# Minibinder variants against quinol monooxygenase YgiN

The target is the bacterial quinol monooxygenase YgiN.

Target sequence: MSKQALFIRHQAKPGCRDDVRRVWETFVKPRAAANPGHEAYYFCYDEGDPDTICVFQLYSSKEAMDAFLAGEWYPDYLKAVGEVVAAPPQISPAGLVWQKG

Starting binder sequence: HKSFKELQKILKKLIKNIAEEIKELAKEYAKVLKEHGKKATEEELKKVKEIVKTAKEIHQKAKGESDIVELISYQSHLYYLEGQLFNLVKEAQ

In silico complex, binder last:
């Protein structure tokens, strides 16, 4: 099996975590929801830091991940989210070793 | 589906263009300050210089990068830097 995970951590500008979420809902949510290459997508608010978002994604393959990230719409998303973050996102691709289920 | 080589080329071209836009936005910041009779603080000037320097470094790194996730990470970083400059320009007005 060659399932591909992707961890993303966003640091929003102070008080702008909901703005980051709205950008994500505009660009990412509908496409992720329709994507057969996504096996899971969790968009989470960090409970310790009101300006931090934690995202976990699971893809069927690295190829599925690469294709999603390279979508023609993705640059528009990155431009929009870049205006409301306080730091570059931390982006960590990871190979799935074990999954409950 | 576009081939991964085609995607690499598209991403590298986008990265080059964003880095060029960042350079132009830094020039616009200086112009807007002058037009409004304002001066940037030492901290703001250092931030602009670091943004332009980092954008150039990212563009150079992208030339030799073939991994899609790494290219997307570079692109994300550049748009963040561009957003930082946009905010400085808005504040100068």
């Amino acid at each position: 099996m060659s399932k591909q995970a992707l961890f993303i951590r966003h640091q929003a500008k102070p008080g702008c975590r909901d703005d980051v979420r709205r950008v994500w809902e505009t660009f990412v949510k509908p496409r992720a929801a329709a994507n057969p290459g996504h096996e899971a997508y969790y968009f989470c608010y960090d409970e310790g830091d009101p300006d931090t978002i934690c995202v976990f994604q699971l893809y069927s393959s690295k190829e599925a991940m690469d294709a999603f990230l390279a979508g023609e719409w993705y640059p528009d998303y990155l431009k929009a989210v870049g205006e409301v973050v306080a730091a570059p996102p931390q982006i960590s691709p990871a190979g799935l070793v074990w999954q409950k289920g | 589906h576009k081939s991964f080589k085609e995607l690499q080329k598209i991403l590298k071209k986008l990265i080059k263009n964003i880095a060029e836009e960042i350079k132009e936005l830094a020039k616009e910041y200086a112009k807007v300050l002058k037009e409004h009779g304002k001066k940037a603080t030492e901290e703001e000037l250092k931030k602009v210089k670091e943004i332009v320097k980092t954008a150039k470094e990212i563009h150079q790194k992208a030339k030799g990068e073939s991994d899609i996730v790494e290219l997307i990470s570079y692109q994300s970083h550049l748009y963040y830097l561009e957003g930082q400059l946009f905010n400085l320009v808005k504040e100068a007005q």

All structures and binding effects here are computed, not measured, and may be mistaken.

## Helix 3 along the target's L78 to P89 stretch

The binder mutant with S76→N and Y80→F is predicted to lose affinity relative to the starting design, which remains the baseline. Both positions lie in helix 3. N76 rests on target L78 and P89 as serine does, and F80 still covers the target loop from V85 to P88. Without the tyrosine hydroxyl, however, the hydrogen bond to the target's A86 backbone disappears. That is a plausible cause, although N76 may contribute.

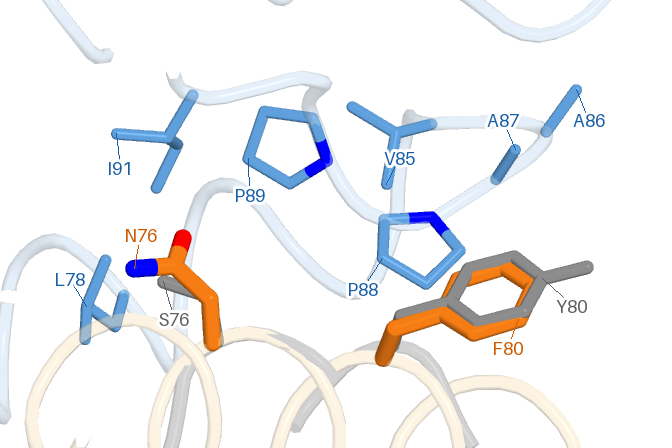
Y80→F and S76→N near target L78 and V85 to P89, with old side chains gray, new ones orange and target residues blue. The close-ups each come from a single predicted structure, whose polar contacts are dashed; the text counts only contacts that most of the models share.

F86→Y is likely a wash for predicted binding. Neither ring at this helix 3 position makes lasting contact with the target, so the added hydroxyl has no evident partner. The baseline keeps F86.

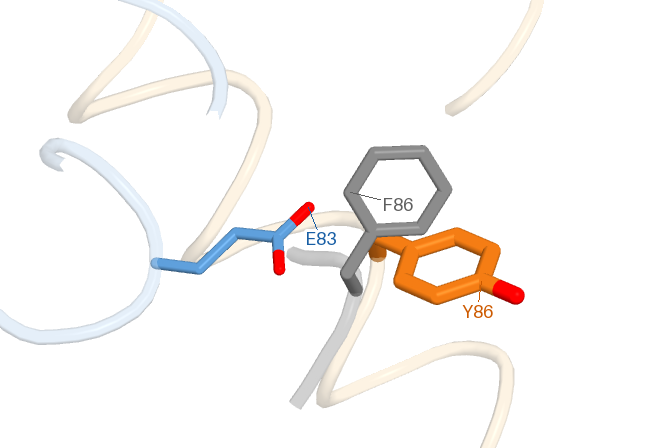
F86→Y near target E83.

Let's talk about E82→Y. It greatly helps modelled binding and enters the baseline. The glutamate in helix 3 only grazes target K79, whereas tyrosine lies against it, and binder F86 now settles on target E83. Lysine has a long hydrocarbon stem beneath its charge, which may explain why a broad ring serves better here than an acid.

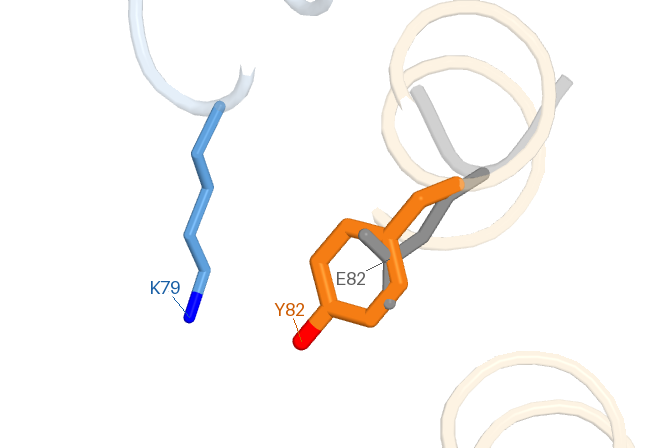
E82→Y beside target K79.

## The start of helix 3 and nearby helix 1

Checked in silico, V69→Y looks like a large downgrade and is dropped. Valine, early in helix 3, fits against target M65 and P93. Tyrosine keeps P93 and reaches target I91, hydrogen bonding to its backbone, but leaves M65. The site seems to suit a compact nonpolar group, with the new bond too little to repay a poorer fit.

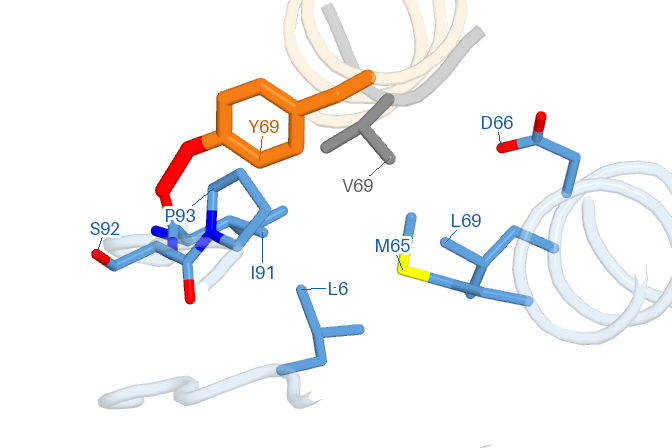
V69→Y among target M65, I91 and P93.

The mutant with L11→R and D67→L is expected to lose affinity, so the baseline stands. In helix 1, L11 only brushes target A70, while arginine contacts target A70 and P75 and hydrogen bonds to the backbone from L69 to G71. Leucine at binder loop position 67 gives up the salt bridge to target K62. Binder F4, L14 and I68 gain contacts, but Y79, Y82 and F86 come away from target P75, K79 and E83, respectively. These losses may outweigh the gains, and neither change can be blamed alone.

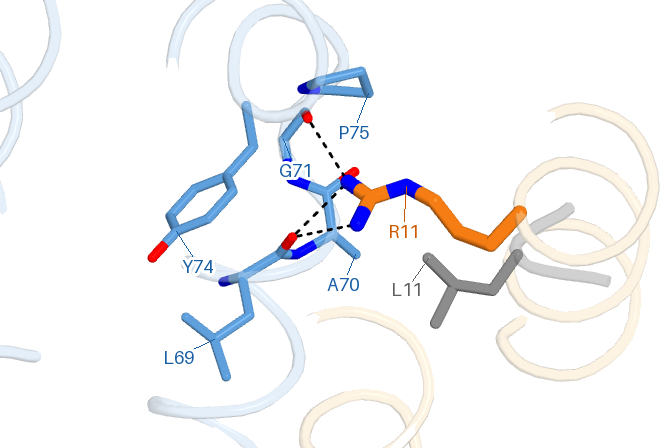
L11→R near target L69, A70, G71 and P75.

## Around target K79 and G82

Y80→W with G83→T is likely a setback for predicted binding and is not kept. Tryptophan stays on the target loop but moves its backbone hydrogen bond from A86 to V85. Threonine presses on target G82 and E83, which glycine hardly reaches. Binder Y82 and F86 lose their hold on target K79 and E83, suggesting that the added bulk disturbs how helix 3 sits.

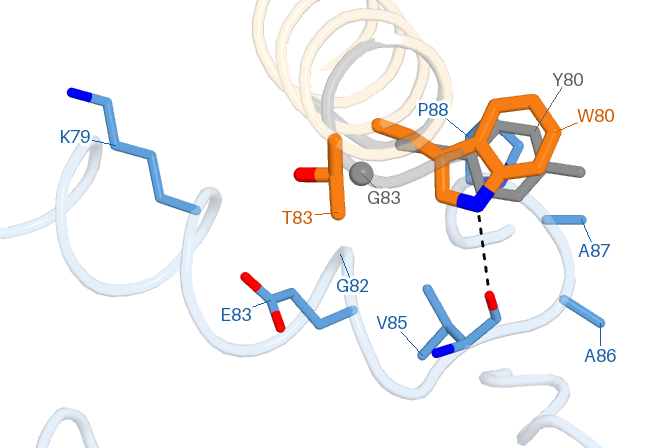
Y80→W and G83→T opposite target G82, E83 and V85 to P88.

Consider F4→L with Y79→G. The pair helps computed binding and becomes the baseline. In helix 1, L4 skims target D66, where F4 has no stable contact. In helix 3, glycine surrenders the tyrosine's packing against target P75, L78 and K79. Helix 1 then engages more fully: binder L11 meets target A70, L14 meets target P75, and E21 forms a salt bridge with target K79. Binder D67 and V69 lose target K62 and M65. Removing the ring may make room for helix 1, though the two changes are not tested separately.

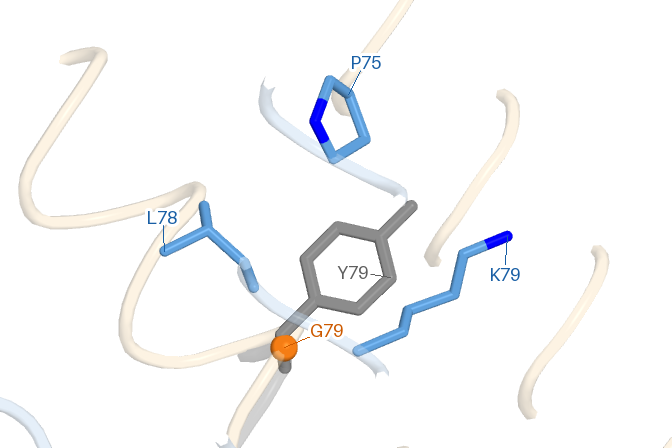
Y79→G facing target P75, L78 and K79.

An in silico check of I18→V suggests a wash. Both branched side chains reach from helix 1 to target K79, so the extra carbon of isoleucine appears dispensable. I18 stays in the baseline.

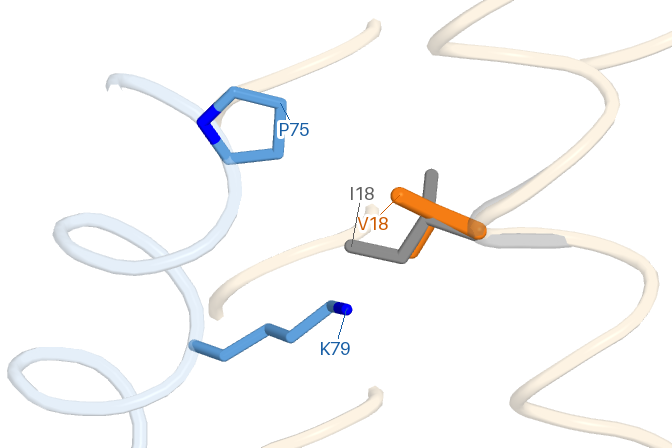
I18→V near target P75 and K79.

The mutant with I10→Y and G79→D is predicted to lose much affinity and is set aside. Binder position 10 trades glancing contact with target A70 and E72 for an equally light touch on P75. D79 leans on target K79, but binder E21 loses its salt bridge to that lysine, and binder L7 and L11 leave target D66 and A70. Contacts regained by binder D67, V69 and I72 do not compensate. Filling position 79 may displace helix 1, with Y10 possibly adding to the cost.

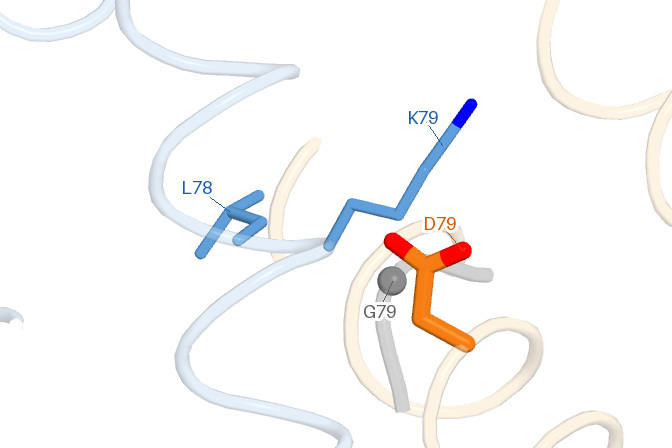
G79→D beside target L78 and K79.

Q84→Y is likely neutral for modelled affinity, and Q84 stays. The helix 3 glutamine hydrogen bonds to the backbone of target G82, which tyrosine merely grazes. Binder V69 and I72 pick up target M65 and Y74, perhaps offsetting the missing bond.

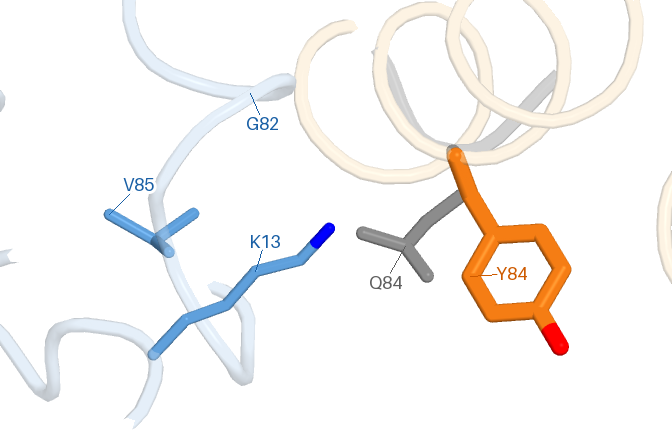
Q84→Y near target K13, G82 and V85.

Let's turn to I18→Y. It badly hurts predicted binding, so the baseline is unchanged. Tyrosine retains the isoleucine's contact with target K79, adds P75 and hydrogen bonds to the backbone of both, while binder Q75 loses target P75. The contacts do not explain so large a drop. Since valine is tolerated here, crowding by the ring is one possibility.

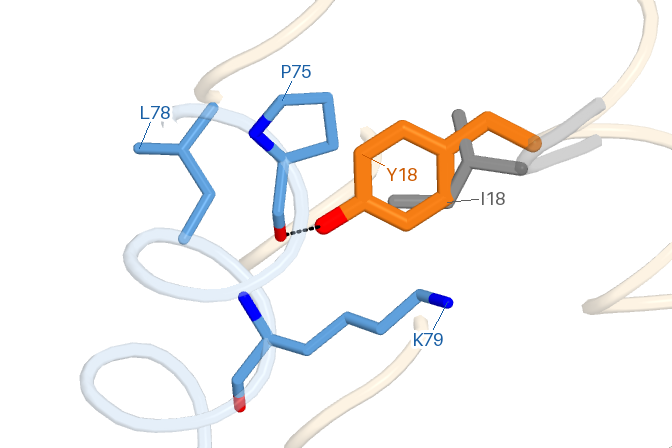
I18→Y beside target P75, L78 and K79.

In silico, G79→A with Y80→W looks like a major downgrade and is not carried forward. Alanine sits more firmly than glycine on target L78 and K79, and tryptophan again bonds to the target backbone at V85 instead of A86. Binder D67, V69 and I72 gain contacts, but Q75 leaves target P75, and Q84 and N87 lose their bonds to the target's G82 and E83 backbone. Either enlargement could be tilting the far end of helix 3 away.

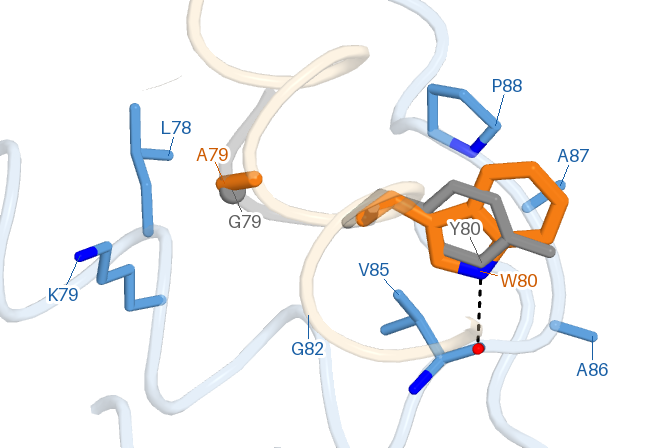
Y80→W and G79→A along target L78, K79 and V85 to P88.

## Opposite target E83

The mutant with F86→Y and N87→L is expected to keep about the baseline's affinity and is not adopted. Both helix 3 positions contact target E83 before and after. Leucine cannot make the asparagine's hydrogen bond to the E83 backbone, so that bond seems inessential in this pairing.

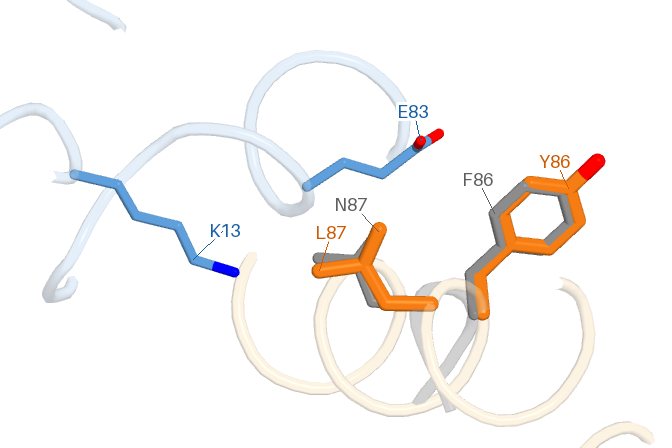
N87→L and F86→Y near target K13 and E83.

F86→L is likely a wash in the predictions, and F86 remains. Leucine takes over the contact with target E83, while binder V69 regains target M65. An aromatic ring is apparently unnecessary at position 86.

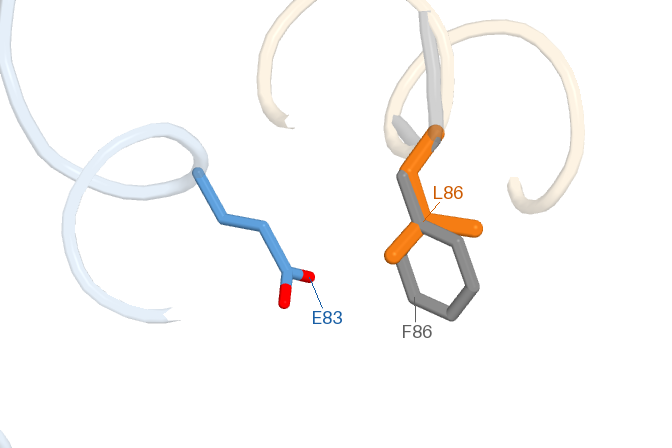
F86→L beside target E83.

## The target surface from L69 to K79

Let's look at Q75→F with G83→H. The pair sharply weakens computed binding and is dropped. Binder F75 adds target K79 to the glutamine's contacts with P75 and L78. H83 fills the space beside target G82 and E83 and bonds to the K79 backbone. The binder shifts position, gaining contacts through D67, V69 and I72, while L7, L11 and E21 lose target D66, A70 and K79. Bulk on this face of helix 3 may pry helix 1 away.

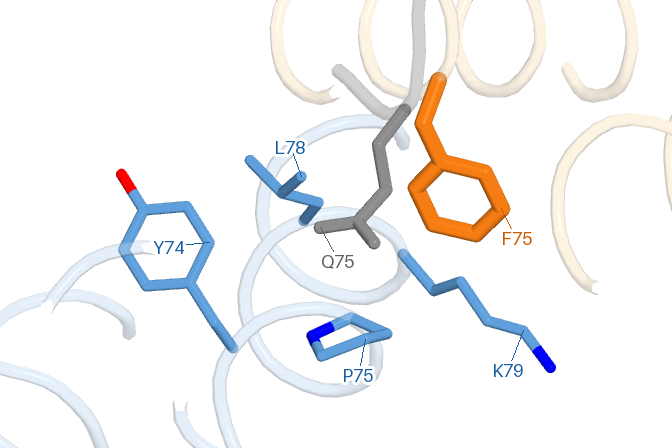
Q75→F among target Y74, P75, L78 and K79.

Checked in silico, I72→F looks like an upgrade and joins the baseline. At this helix 3 position isoleucine contacts only target L69, while phenylalanine spans L69, Y74 and I91. Binder I10 and V69 gain target E72 and M65, and binder S76 lets go of target L78. The ring probably fills a hydrophobic patch that isoleucine only partly covers.

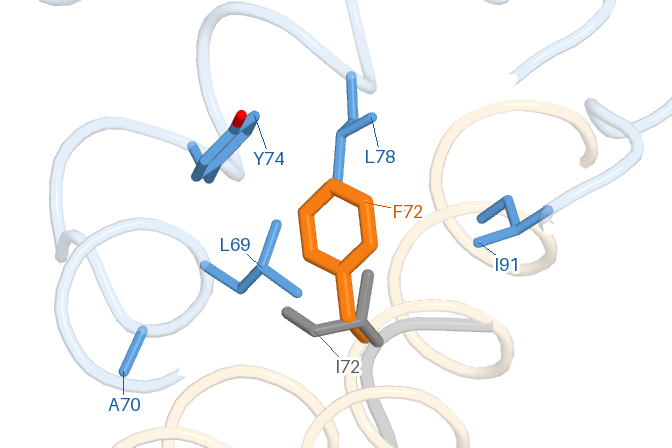
I72→F among target L69, Y74 and I91.

The mutant with L14→Y and N87→I is predicted to roughly match the baseline's affinity, and neither change is kept. Y14 retains the leucine's contact with target P75, spreads over A70 to E72 and bonds to the A70 backbone. I87 stays on target E83 without the asparagine's hydrogen bond. Binder S76 regains target L78, while binder L7, I10 and Q75 shed contacts, so gains and losses may cancel.

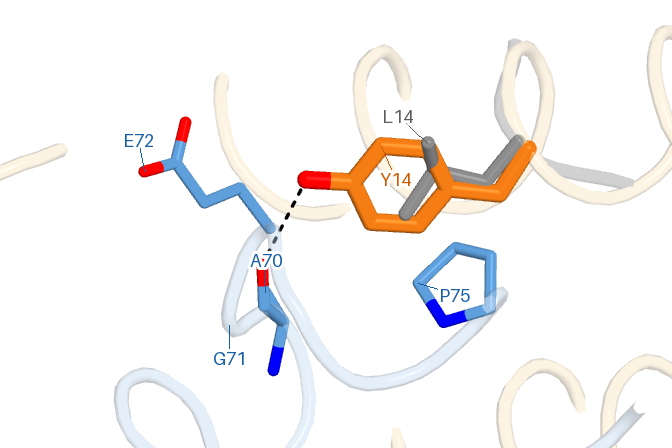
L14→Y near target A70, G71, E72 and P75.

Y82→E is likely a severe setback for modelled binding, so Y82 stays. Glutamate still lies against target K79, but binder E21 loses its salt bridge there, and binder I10 and Q75 leave target E72 and P75. The ring may hold the lysine in a useful position, whereas a second acid could compete with E21.

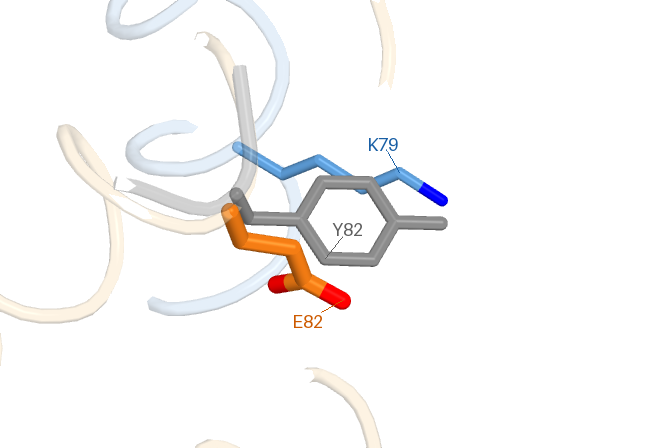
Y82→E beside target K79.

## The whole interface

The best design carries F4→L, I72→F, Y79→G and E82→Y. It is predicted to bind far better than the start, with a confidently modelled interface.

Final binder sequence: HKSLKELQKILKKLIKNIAEEIKELAKEYAKVLKEHGKKATEEELKKVKEIVKTAKEIHQKAKGESDIVELFSYQSHLGYLYGQLFNLVKEAQ

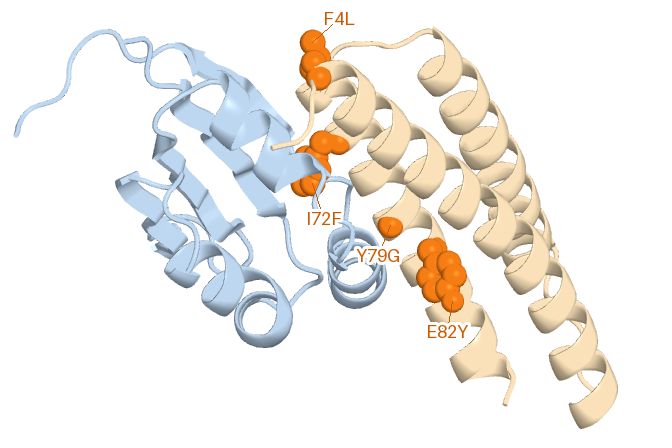
The final complex, with the target pale blue, the binder pale orange and side chains that differ from the start as orange spheres.

The predictions favor an interface carried by helix 3, with aromatic rings in particular places. Binder F72 covers target L69, Y74 and I91, and binder Y82 lies on target K79, each supported by a single change. Binder Y80 covers the target's V85 to P88 loop and bonds to its backbone. Every mutant replacing it fares worse, although each also carries a second change.

Helix 1 adds nonpolar contacts through L7, I10, L11, L14 and I18, plus a salt bridge from E21 to target K79. The favored designs keep glycine at binder positions 79 and 83, plausibly to let both helices approach, though this rests on paired changes. Binder positions 14, 84, 86 and 87 tolerate the substitutions tried.

The predictions favor compact, branched side chains over tyrosine at binder positions 18 and 69. They argue against glutamate at 82, and against added bulk that gains a local contact while loosening the rest of the interface.